# Substitutions in a minibinder against the ATP synthase epsilon chain

The target is the ATP synthase epsilon chain from Hyphomicrobiales.

Target sequence: MAELFQFELVSPERQLLSAHVAEVVVPGVEGEFGVLKDHSPLVSTINPGILKVRNDDGGWVEYFVRGGFAEISSGVLSVLAEQAVPVTEISAEQLDLAIRNAEEDLADAKDDNAKQKAEMTLSQLRDVAEALKSA

Starting binder sequence: PSRRIRKRYLARLRSIMKRVMGNKGPSEEGKRTVRRFAERNVRRLMPEEFEEYLKKHGLKEPLSFEEVYELIEEILQ

Co-folded model of the target and the binder:
């Protein structure tokens, strides 16, 4: 039986999710990290990328997120982002812009950490673009 | 977004800021992250209230964590 915790994903336009979930994979600026029930408290800035949510039946739902942070306390994970959209609802224009922004970030990267972050974002977004073509 | 939706977002931000203020909250770096994000988003979402607060209190950016928290509180009254 999956152990669940409360997860909230919010942008200025809407509340995208408020539910008990089994796992969230967050695209943090220091790297992707997974959150399970009883994760220790933290605050992490969000790297543009794909946030993944595993629900209680084992299924995954993906969101593009940009410009925010993740906060864990009292057993609740909150992600507040300036932009958040389910991958199934992302427009070609939104996706193309996110890819171009990540390419610019890669070109502007001045150390290995910034380069790795931009490369991870690009890989994730290109995987989304490929998956959408196959659908 | 509508003023109601923007206030709902700021209320979530206020709730997180309150938790971060506690002794059991995240590191000082985490507090700075939340402060910067909050200041940026209040400025973007409620620009008139932001400027009125600065003028009322004789303040300029960057605002302290406590000042951003107080501003959000005033907006949400």
């Amino acid at each position: 039986m999956a152990e669940l915790f409360q997860f909230e994903l919010v942008s200025p336009e809407r509340q995208l999710l408020s539910a008990h979930v089994a796992e969230v994979v967050v695209p943090g600026v220091e790297g992707e990290f997974g959150v399970l029930k009883d994760h220790s408290p933290l605050v992490s800035t969000i790297n543009p990328g794909i946030l993944k949510v595993r629900n209680d039946d084992g299924g995954w739902v993906e969101y593009f997120v940009r410009g925010g942070f993740a906060e864990i306390s009292s057993g609740v994970l909150s992600v507040l982002a300036e932009q958040a959209v389910p991958v199934t609802e992302i427009s070609a224009e939104q996706l193309d812009l996110a890819i171009r922004n990540a390419e610019e970030d890669l070109a502007d990267a001045k150390d290995d950490n910034a380069k790795q972050k931009a490369e991870m974002t690009l890989s994730q977004l290109r995987d989304v673009a490929e998956a959408l073509k196959s659908a | 977004p509508s003023r109601r939706i923007r206030k709902r977002y700021l209320a979530r931000l206020r709730s997180i800021m309150k938790r971060v203020m506690g002794n059991k909250g995240p590191s000082e770096e985490g507090k700075r992250t939340v402060r910067r994000f909050a200041e940026r988003n209040v400025r973007r979402l409620m620009p008139e209230e932001f400027e009125e607060y600065l003028k009322k209190h004789g303040l300029k950016e960057p605002l302290s964590f406590e000042e951003v928290y107080e501003l959000i509180e005033e907006i949400l009254q």

All structures and outcomes here are computed rather than measured, so every verdict on binding is a prediction from a modelled interface.

## Round 1: R19I

Arg19, on the binder's first helix, forms a salt bridge with target Glu71 and a hydrogen bond to target Ser73. R19I is predicted to make the design bind far worse. The variant has no reliable placement on the target, plausibly because isoleucine can replace neither polar interaction. The starting design remains the incumbent.

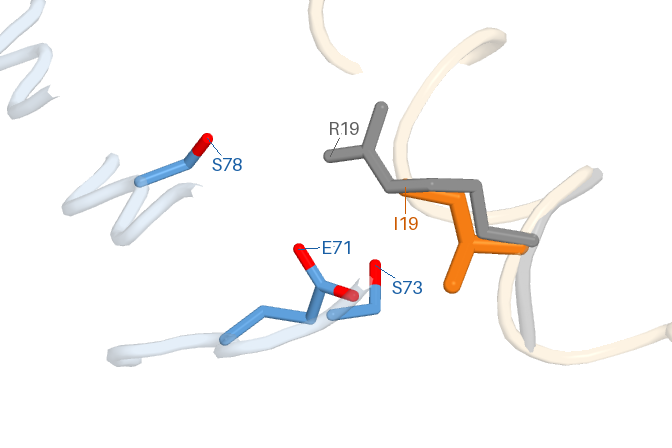
R19I laid onto the earlier pose, with the old side chain gray, the new one orange, and target Glu71, Ser73 and Ser78 blue. Throughout, dashed lines are the polar contacts of just the one model drawn; some don't hold up in repeat predictions, and the text doesn't count them.

## Round 2: R12K and F37S

Binder Arg12 pairs with target Glu8 and hydrogen-bonds to Gln15, while Phe37, on the second helix, lies against target Gly68, Phe69 and Leu80. Relative to the incumbent, R12K with F37S leaves the modelled interaction about as strong. Lys12 keeps only the salt bridge, and Ser37 only the Phe69 contact. The contacts do not explain why these losses cost so little. Neither substitution is kept.

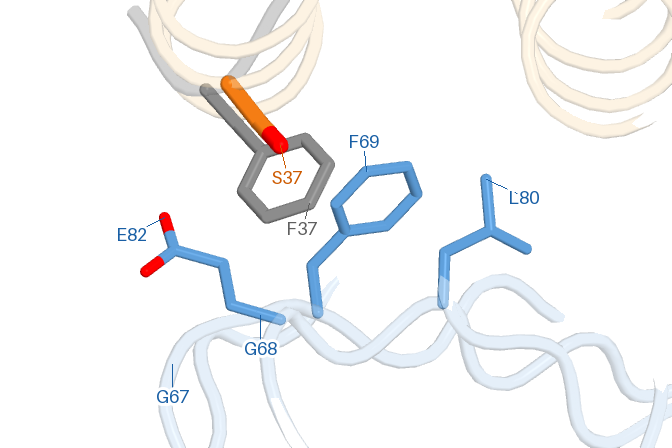
F37S beside target Gly68, Phe69 and Leu80.

## Round 3: R19V

R19V puts a small, branched side chain where binder Arg19 reaches target Glu71 and Ser73. The predicted effect on binding is strongly detrimental. No dependable complex emerges, and the likely reason is that valine, like isoleucine, offers Glu71 no countercharge.

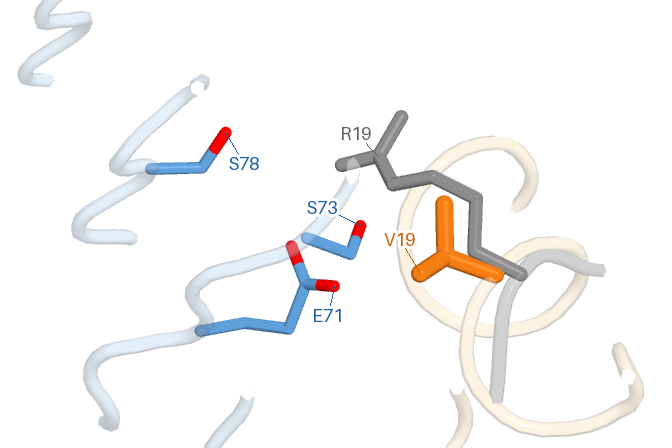
R19V laid onto the earlier pose, near target Glu71, Ser73 and Ser78.

## Round 4: R19M

Consider R19M, which replaces the same partner of target Glu71 and Ser73 with a long, flexible, neutral side chain. It is expected to worsen binding greatly, and the binder's placement is again uncertain. Length alone does not stand in for arginine, which suggests that its charged, hydrogen-bonding tip is what matters.

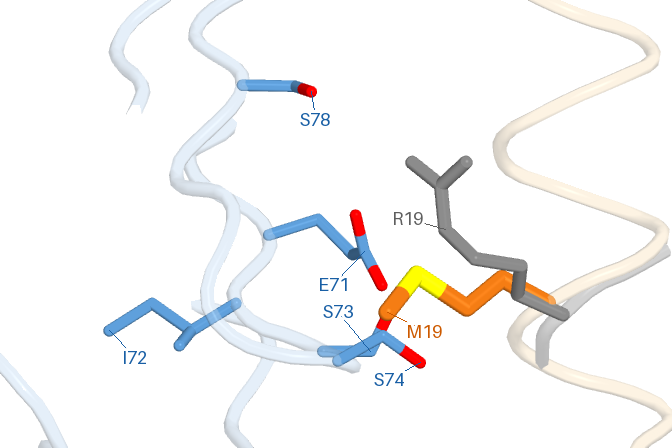
R19M laid onto the earlier pose, near target Glu71, Ser73 and Ser78.

## Round 5: Y9Q and R19M

Y9Q changes the first-helix tyrosine that rests on target Val10, Ser11, Pro12 and Leu80, and R19M again removes the bridge to target Glu71. Computed affinity falls far below the incumbent's, with no trustworthy pose to inspect. R19M does this by itself, so the part played by Gln9 cannot be read.

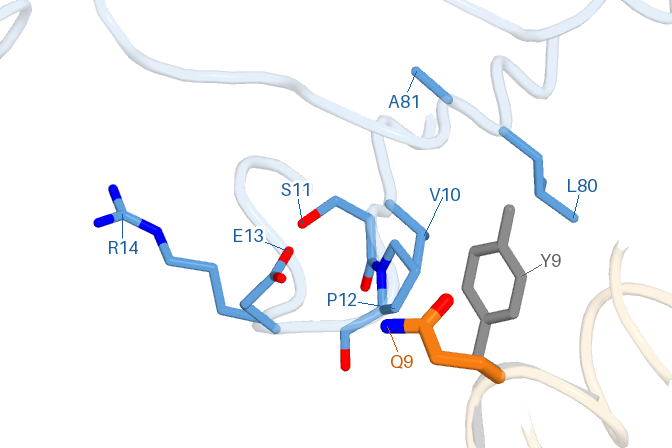
Y9Q laid onto the earlier pose, by target Val10, Ser11, Pro12 and Leu80.

## Round 6: V34W

Val34, on the binder's second helix, sits against target Val43 and Phe69. V34W makes the design bind far worse in the prediction. The variant finds no convincing position, perhaps because an indole is too large to let the helix lie against this hydrophobic patch.

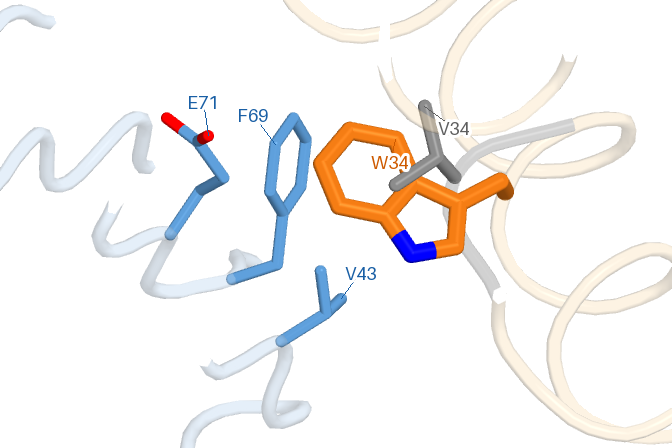
V34W with target Val43, Phe69 and Glu71.

## Round 7: P26E

Pro26, in the loop between the binder's first two helices, only grazes target Val43. Against the incumbent, P26E makes the predicted interaction neither stronger nor weaker. Glu26 settles against Val43, but a carboxylate presumably has little to gain from a nonpolar neighbour. The proline stays.

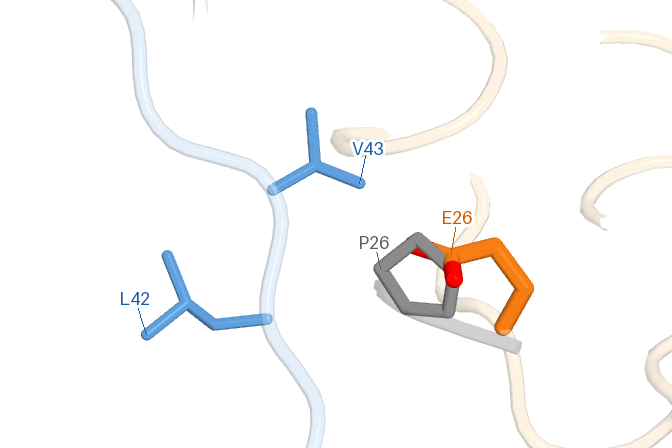
P26E beside target Leu42 and Val43.

## Round 8: I5R

Ile5, early in the binder's first helix, makes only glancing contact with target Pro12 and Glu13. The computed effect of I5R on binding is strongly favorable. Arg5 forms a salt bridge with Glu13. Elsewhere, binder Tyr9 gains a hydrogen bond to the backbone of target Ala81, and binder Arg44 meets target Glu82. Arginine probably supplies the reach and charge to engage an acidic loop residue that isoleucine leaves unused. This variant becomes the incumbent.

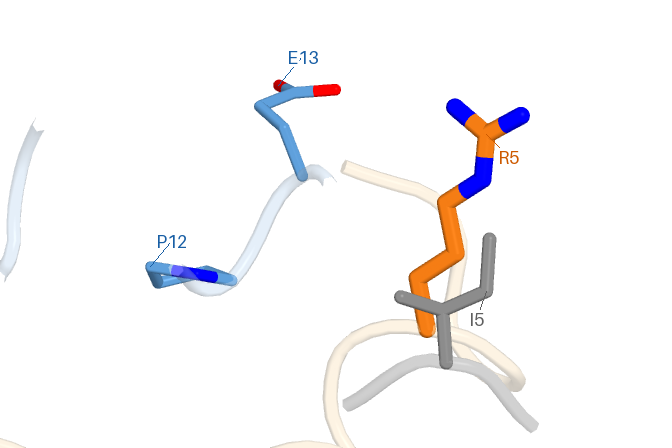
I5R with target Pro12 and Glu13.

## Round 9: G30L

Consider G30L, which adds a side chain where the binder's second helix just brushes target Val43. It is predicted to weaken binding sharply. Leu30 does contact target Val43 and Phe69, but binder Leu13 and Ile16 lose Phe69, and binder Thr33 loses Val43, even as binder Arg19 engages target Glu71 and Ser73 more fully. The leucine seems to act as a wedge, displacing existing packing. Gly30 stays.

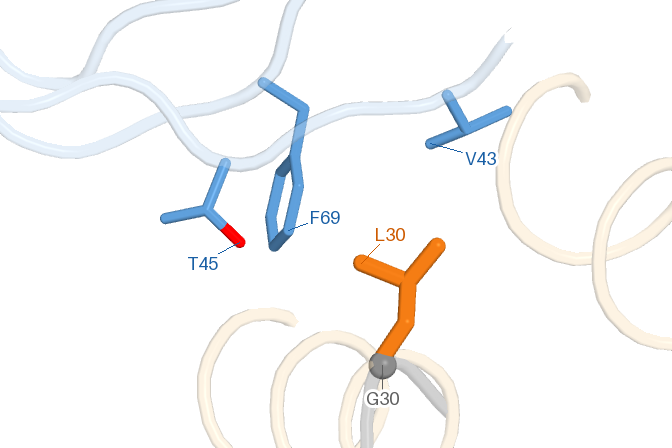
G30L near target Val43, Thr45 and Phe69, with the old binder laid onto the new pose.

## Round 10: V34L

V34L modestly enlarges the binder residue that touches target Val43 and Phe69. In silico, affinity improves over the incumbent. Leu34 contacts only Phe69, binder Leu13 and Ile16 lose that ring, and binder Tyr9 loses its bond to target Ala81, so the contacts alone do not explain the gain. Leucine may fit Phe69 better than valine while avoiding the bulk of tryptophan. V34L is carried forward with I5R.

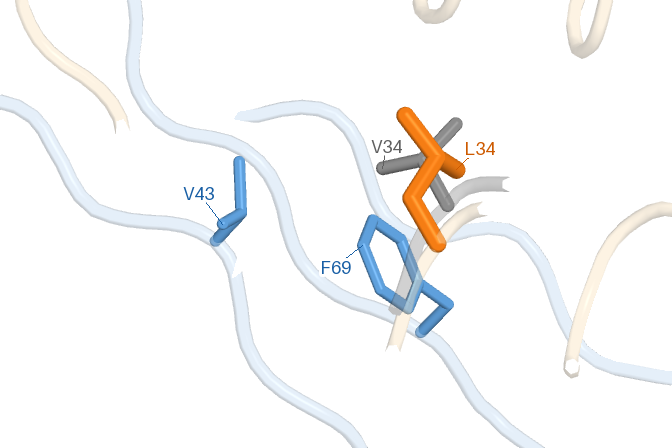
V34L with target Val43 and Phe69.

## Round 11: P1K and Y9E

The binder's N-terminal Pro1 lies on target Pro12 and Glu13, and its Tyr9 covers target Val10, Ser11, Pro12 and Leu80. P1K with Y9E is predicted to make it bind far worse. No reliable pose results. Putting a carboxylate on a largely nonpolar patch is a plausible cause, although neither substitution is tested alone.

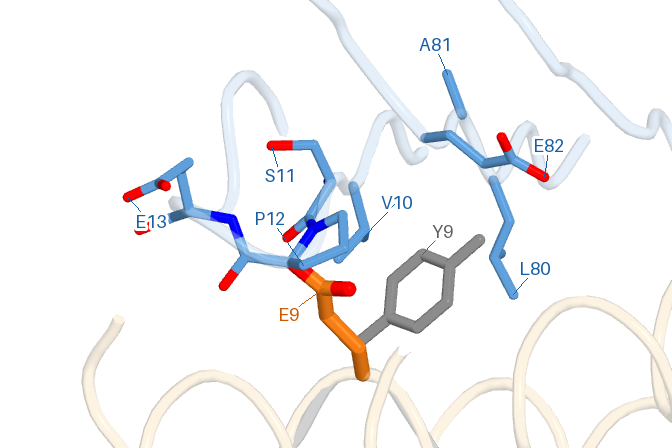
Y9E laid onto the earlier pose, by target Val10, Ser11, Pro12 and Leu80.

## Round 12: S15R

Ser15, on the binder's first helix, has no persistent contact with the target. Relative to the incumbent, S15R makes the modelled interaction much weaker. Arg15 finds no lasting partner either, so the contacts offer no explanation. One possibility is charge crowding beside binder Arg12 and Arg19, each about a helical turn away.

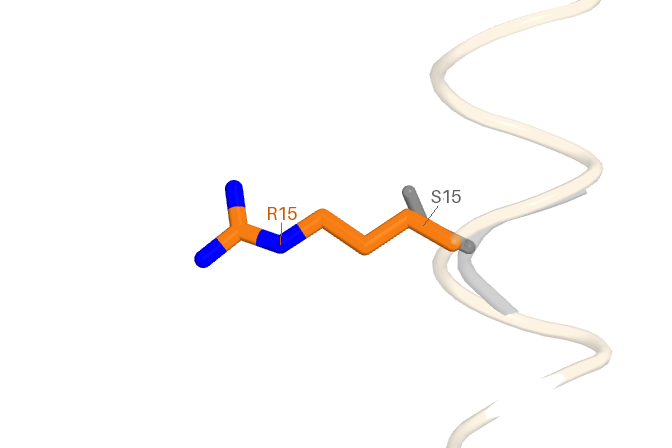
S15R, with no target residue close enough to be drawn.

## Round 13: N41Q and S64T

In the incumbent, Asn41 on the second helix rests against target Glu82, while the binder's loop residue Ser64 has no stable target contact. The predicted effect of N41Q with S64T is favorable. Gln41 keeps the packing and adds a hydrogen bond to Glu82, while Thr64 remains unengaged. Glutamine's extra methylene may position the amide better, but the gain can be assigned only to the pair. Both join the incumbent.

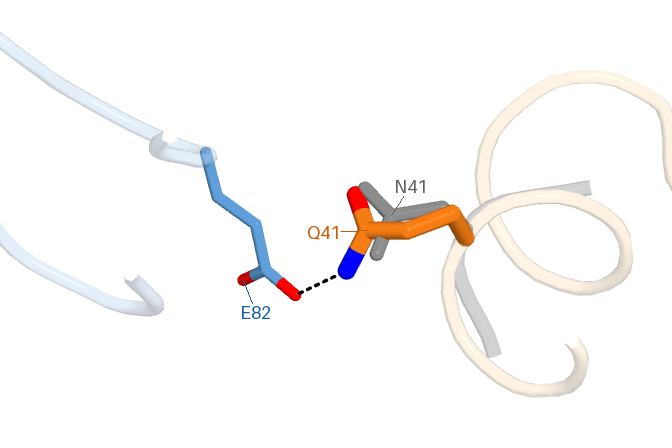
N41Q beside target Glu82.

## Round 14: Y9W and S15R

Consider Y9W, which enlarges the binder's ring over target Val10, Ser11, Pro12 and Leu80, together with S15R at a position without steady contacts. The pair is expected to worsen binding. Trp9 keeps those contacts, reaches target Ala81 and hydrogen-bonds to the Val10 backbone, while Arg15 still has no partner. Binder Arg12 gains target Val10, but binder Phe37 loses Leu80. Since S15R alone is very costly in round 12, the tryptophan need not be at fault.

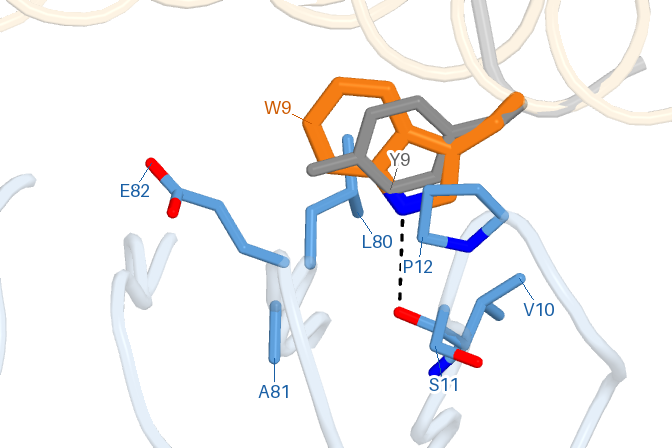
Y9W among target Val10, Pro12, Leu80 and Ala81.

## Round 15: R12Y and Q41Y

Binder Arg12 bridges to target Glu8, hydrogen-bonds to Gln15 and leans on Leu80, while binder Gln41 bonds to target Glu82. With R12Y and Q41Y, computed affinity declines steeply from the incumbent's. The complex is too uncertain to yield contacts. Rigid rings may be poor replacements for flexible partners of glutamate, though the two effects cannot be separated.

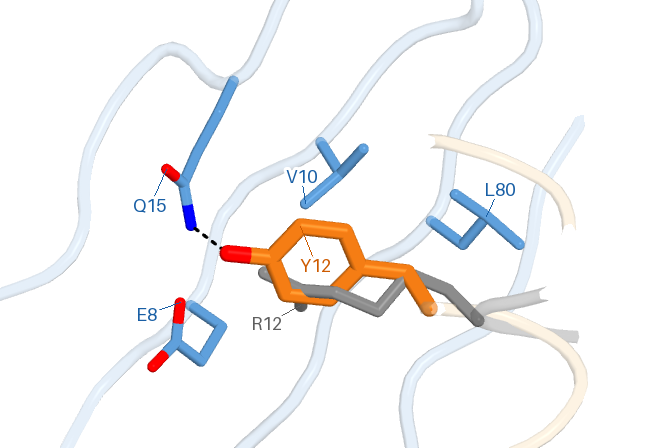
R12Y with target Glu8, Val10, Gln15 and Leu80.

## Round 16: Y9W and G30L

Binder Tyr9 lies across target Val10 to Pro12 and Leu80, and binder Gly30 scarcely reaches target Val43. Y9W with G30L is predicted to make the design bind far worse. Trp9 again adds target Ala81 and the Val10 backbone bond, and Leu30 meets target Val43 and Phe69. Binder Arg12, Val20 and Phe37 pick up target Val10, Val43 and Gly67, respectively, while binder Pro26, Thr33 and Phe37 let go of target Val43, Thr45 and Leu80. Given round 9, Leu30 is the likelier cause.

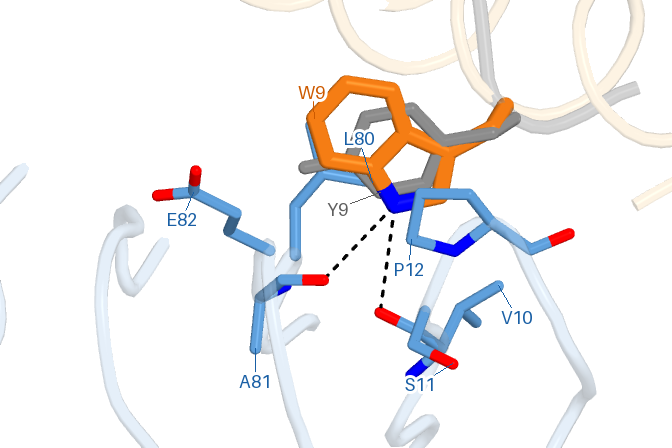
Y9W beside target Val10, Ser11, Pro12, Leu80 and Ala81.

## Round 17: V20Y and L45Y

Val20 on the binder's first helix skims target Val43, and Leu45 on the second sits against target Pro12. Compared with the incumbent, V20Y with L45Y makes the predicted interaction weaker. Tyr20 contacts and hydrogen-bonds to target Glu71, and Tyr45 keeps Pro12, but binder Tyr9 loses target Val10 and binder Thr33 loses target Thr45. Either larger ring might shift the helices enough to outweigh the new bond.

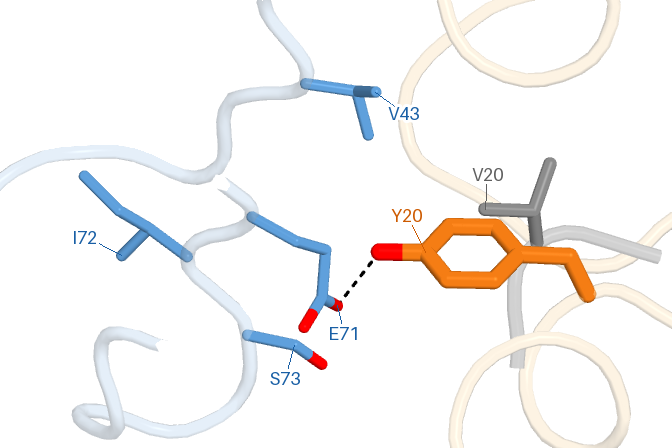
V20Y near target Val43, Glu71 and Ser73.

## Round 18: R40L and L45V

On the binder's second helix, Arg40 forms a salt bridge with target Glu82 and Leu45 touches target Pro12. The modelled effect of R40L with L45V is detrimental. Leu40 hardly reaches Glu82, whereas Val45 still meets Pro12. The missing salt bridge is the more obvious explanation, but the smaller valine may contribute.

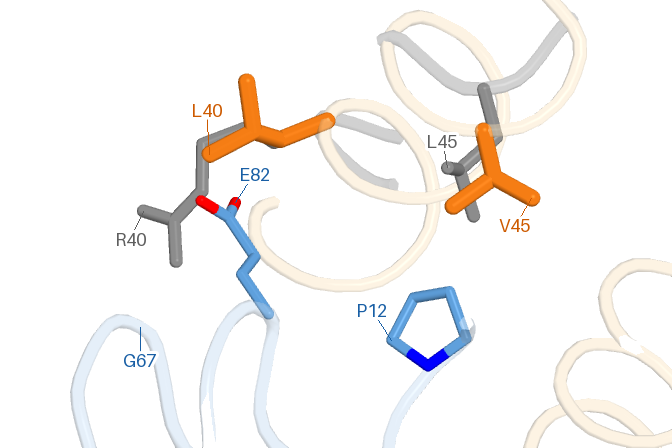
R40L and L45V with target Pro12, Gly67 and Glu82.

## Round 19: G30L

Consider G30L alone in the present incumbent, where Gly30 lies at the edge of target Val43. It is expected to worsen binding severely. Leu30 again contacts target Val43 and Phe69, and binder Tyr9 and Arg19 gain hydrogen bonds to target Ala81 and Ser73. However, binder Pro26, Thr33 and Phe37 lose the same partners as in round 16. The repeated loss suggests that the helix passes too close to the target here to accommodate leucine.

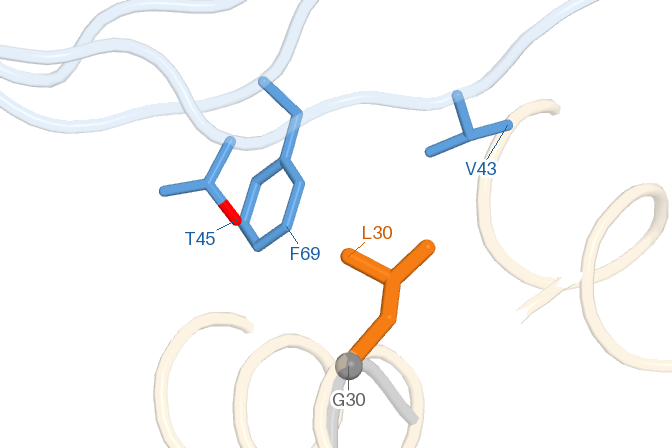
G30L by target Val43, Thr45 and Phe69, with the old binder laid onto the new pose.

## The final design: I5R, V34L, N41Q and S64T

The best design overall carries I5R, V34L, N41Q and S64T. It is predicted to bind far better than the start, and its interface is modelled with confidence.

Final sequence: PSRRRRKRYLARLRSIMKRVMGNKGPSEEGKRTLRRFAERQVRRLMPEEFEEYLKKHGLKEPLTFEEVYELIEEILQ

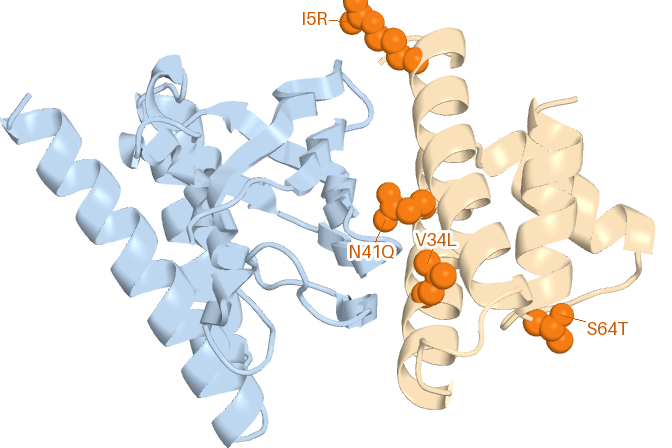
The whole final complex, with the target pale blue, the binder pale orange and the side chains that differ from the start as orange spheres.

## What this target wants from a binder

The predictions favor a pair of helices that covers a hydrophobic patch on the target's strands and offers positive charges to the surrounding glutamates. Binder Arg5, Arg12, Arg19 and Arg40 pair with target Glu13, Glu8, Glu71 and Glu82, respectively. The evidence is clearest at position 5, where arginine brings a large predicted gain, and at position 19, where every nonpolar replacement brings a large loss. Lysine appears acceptable at 12, and glutamine at 41, favored together with Thr64, adds a hydrogen bond to target Glu82.

For the nonpolar contacts, the predictions favor moderate size. Binder Leu34 suits target Phe69, binder Leu13 and Ile16 cover target Leu80, and the binder's aromatic Tyr9 shares target Pro12 with Leu45. Binder Phe37 also lies on the patch, although serine is tolerated there alongside R12K. Position 30 does better as glycine than as leucine.

In the binder, the predictions argue against leucine at 30, tryptophan at 34, a nonpolar residue at 19 and arginine at 15. Less certainly, because the substitutions come in pairs, they disfavor losing the ring at 9 or the charge at 12 or 40. A new contact seems worth having only if the rest of the binder stays well seated.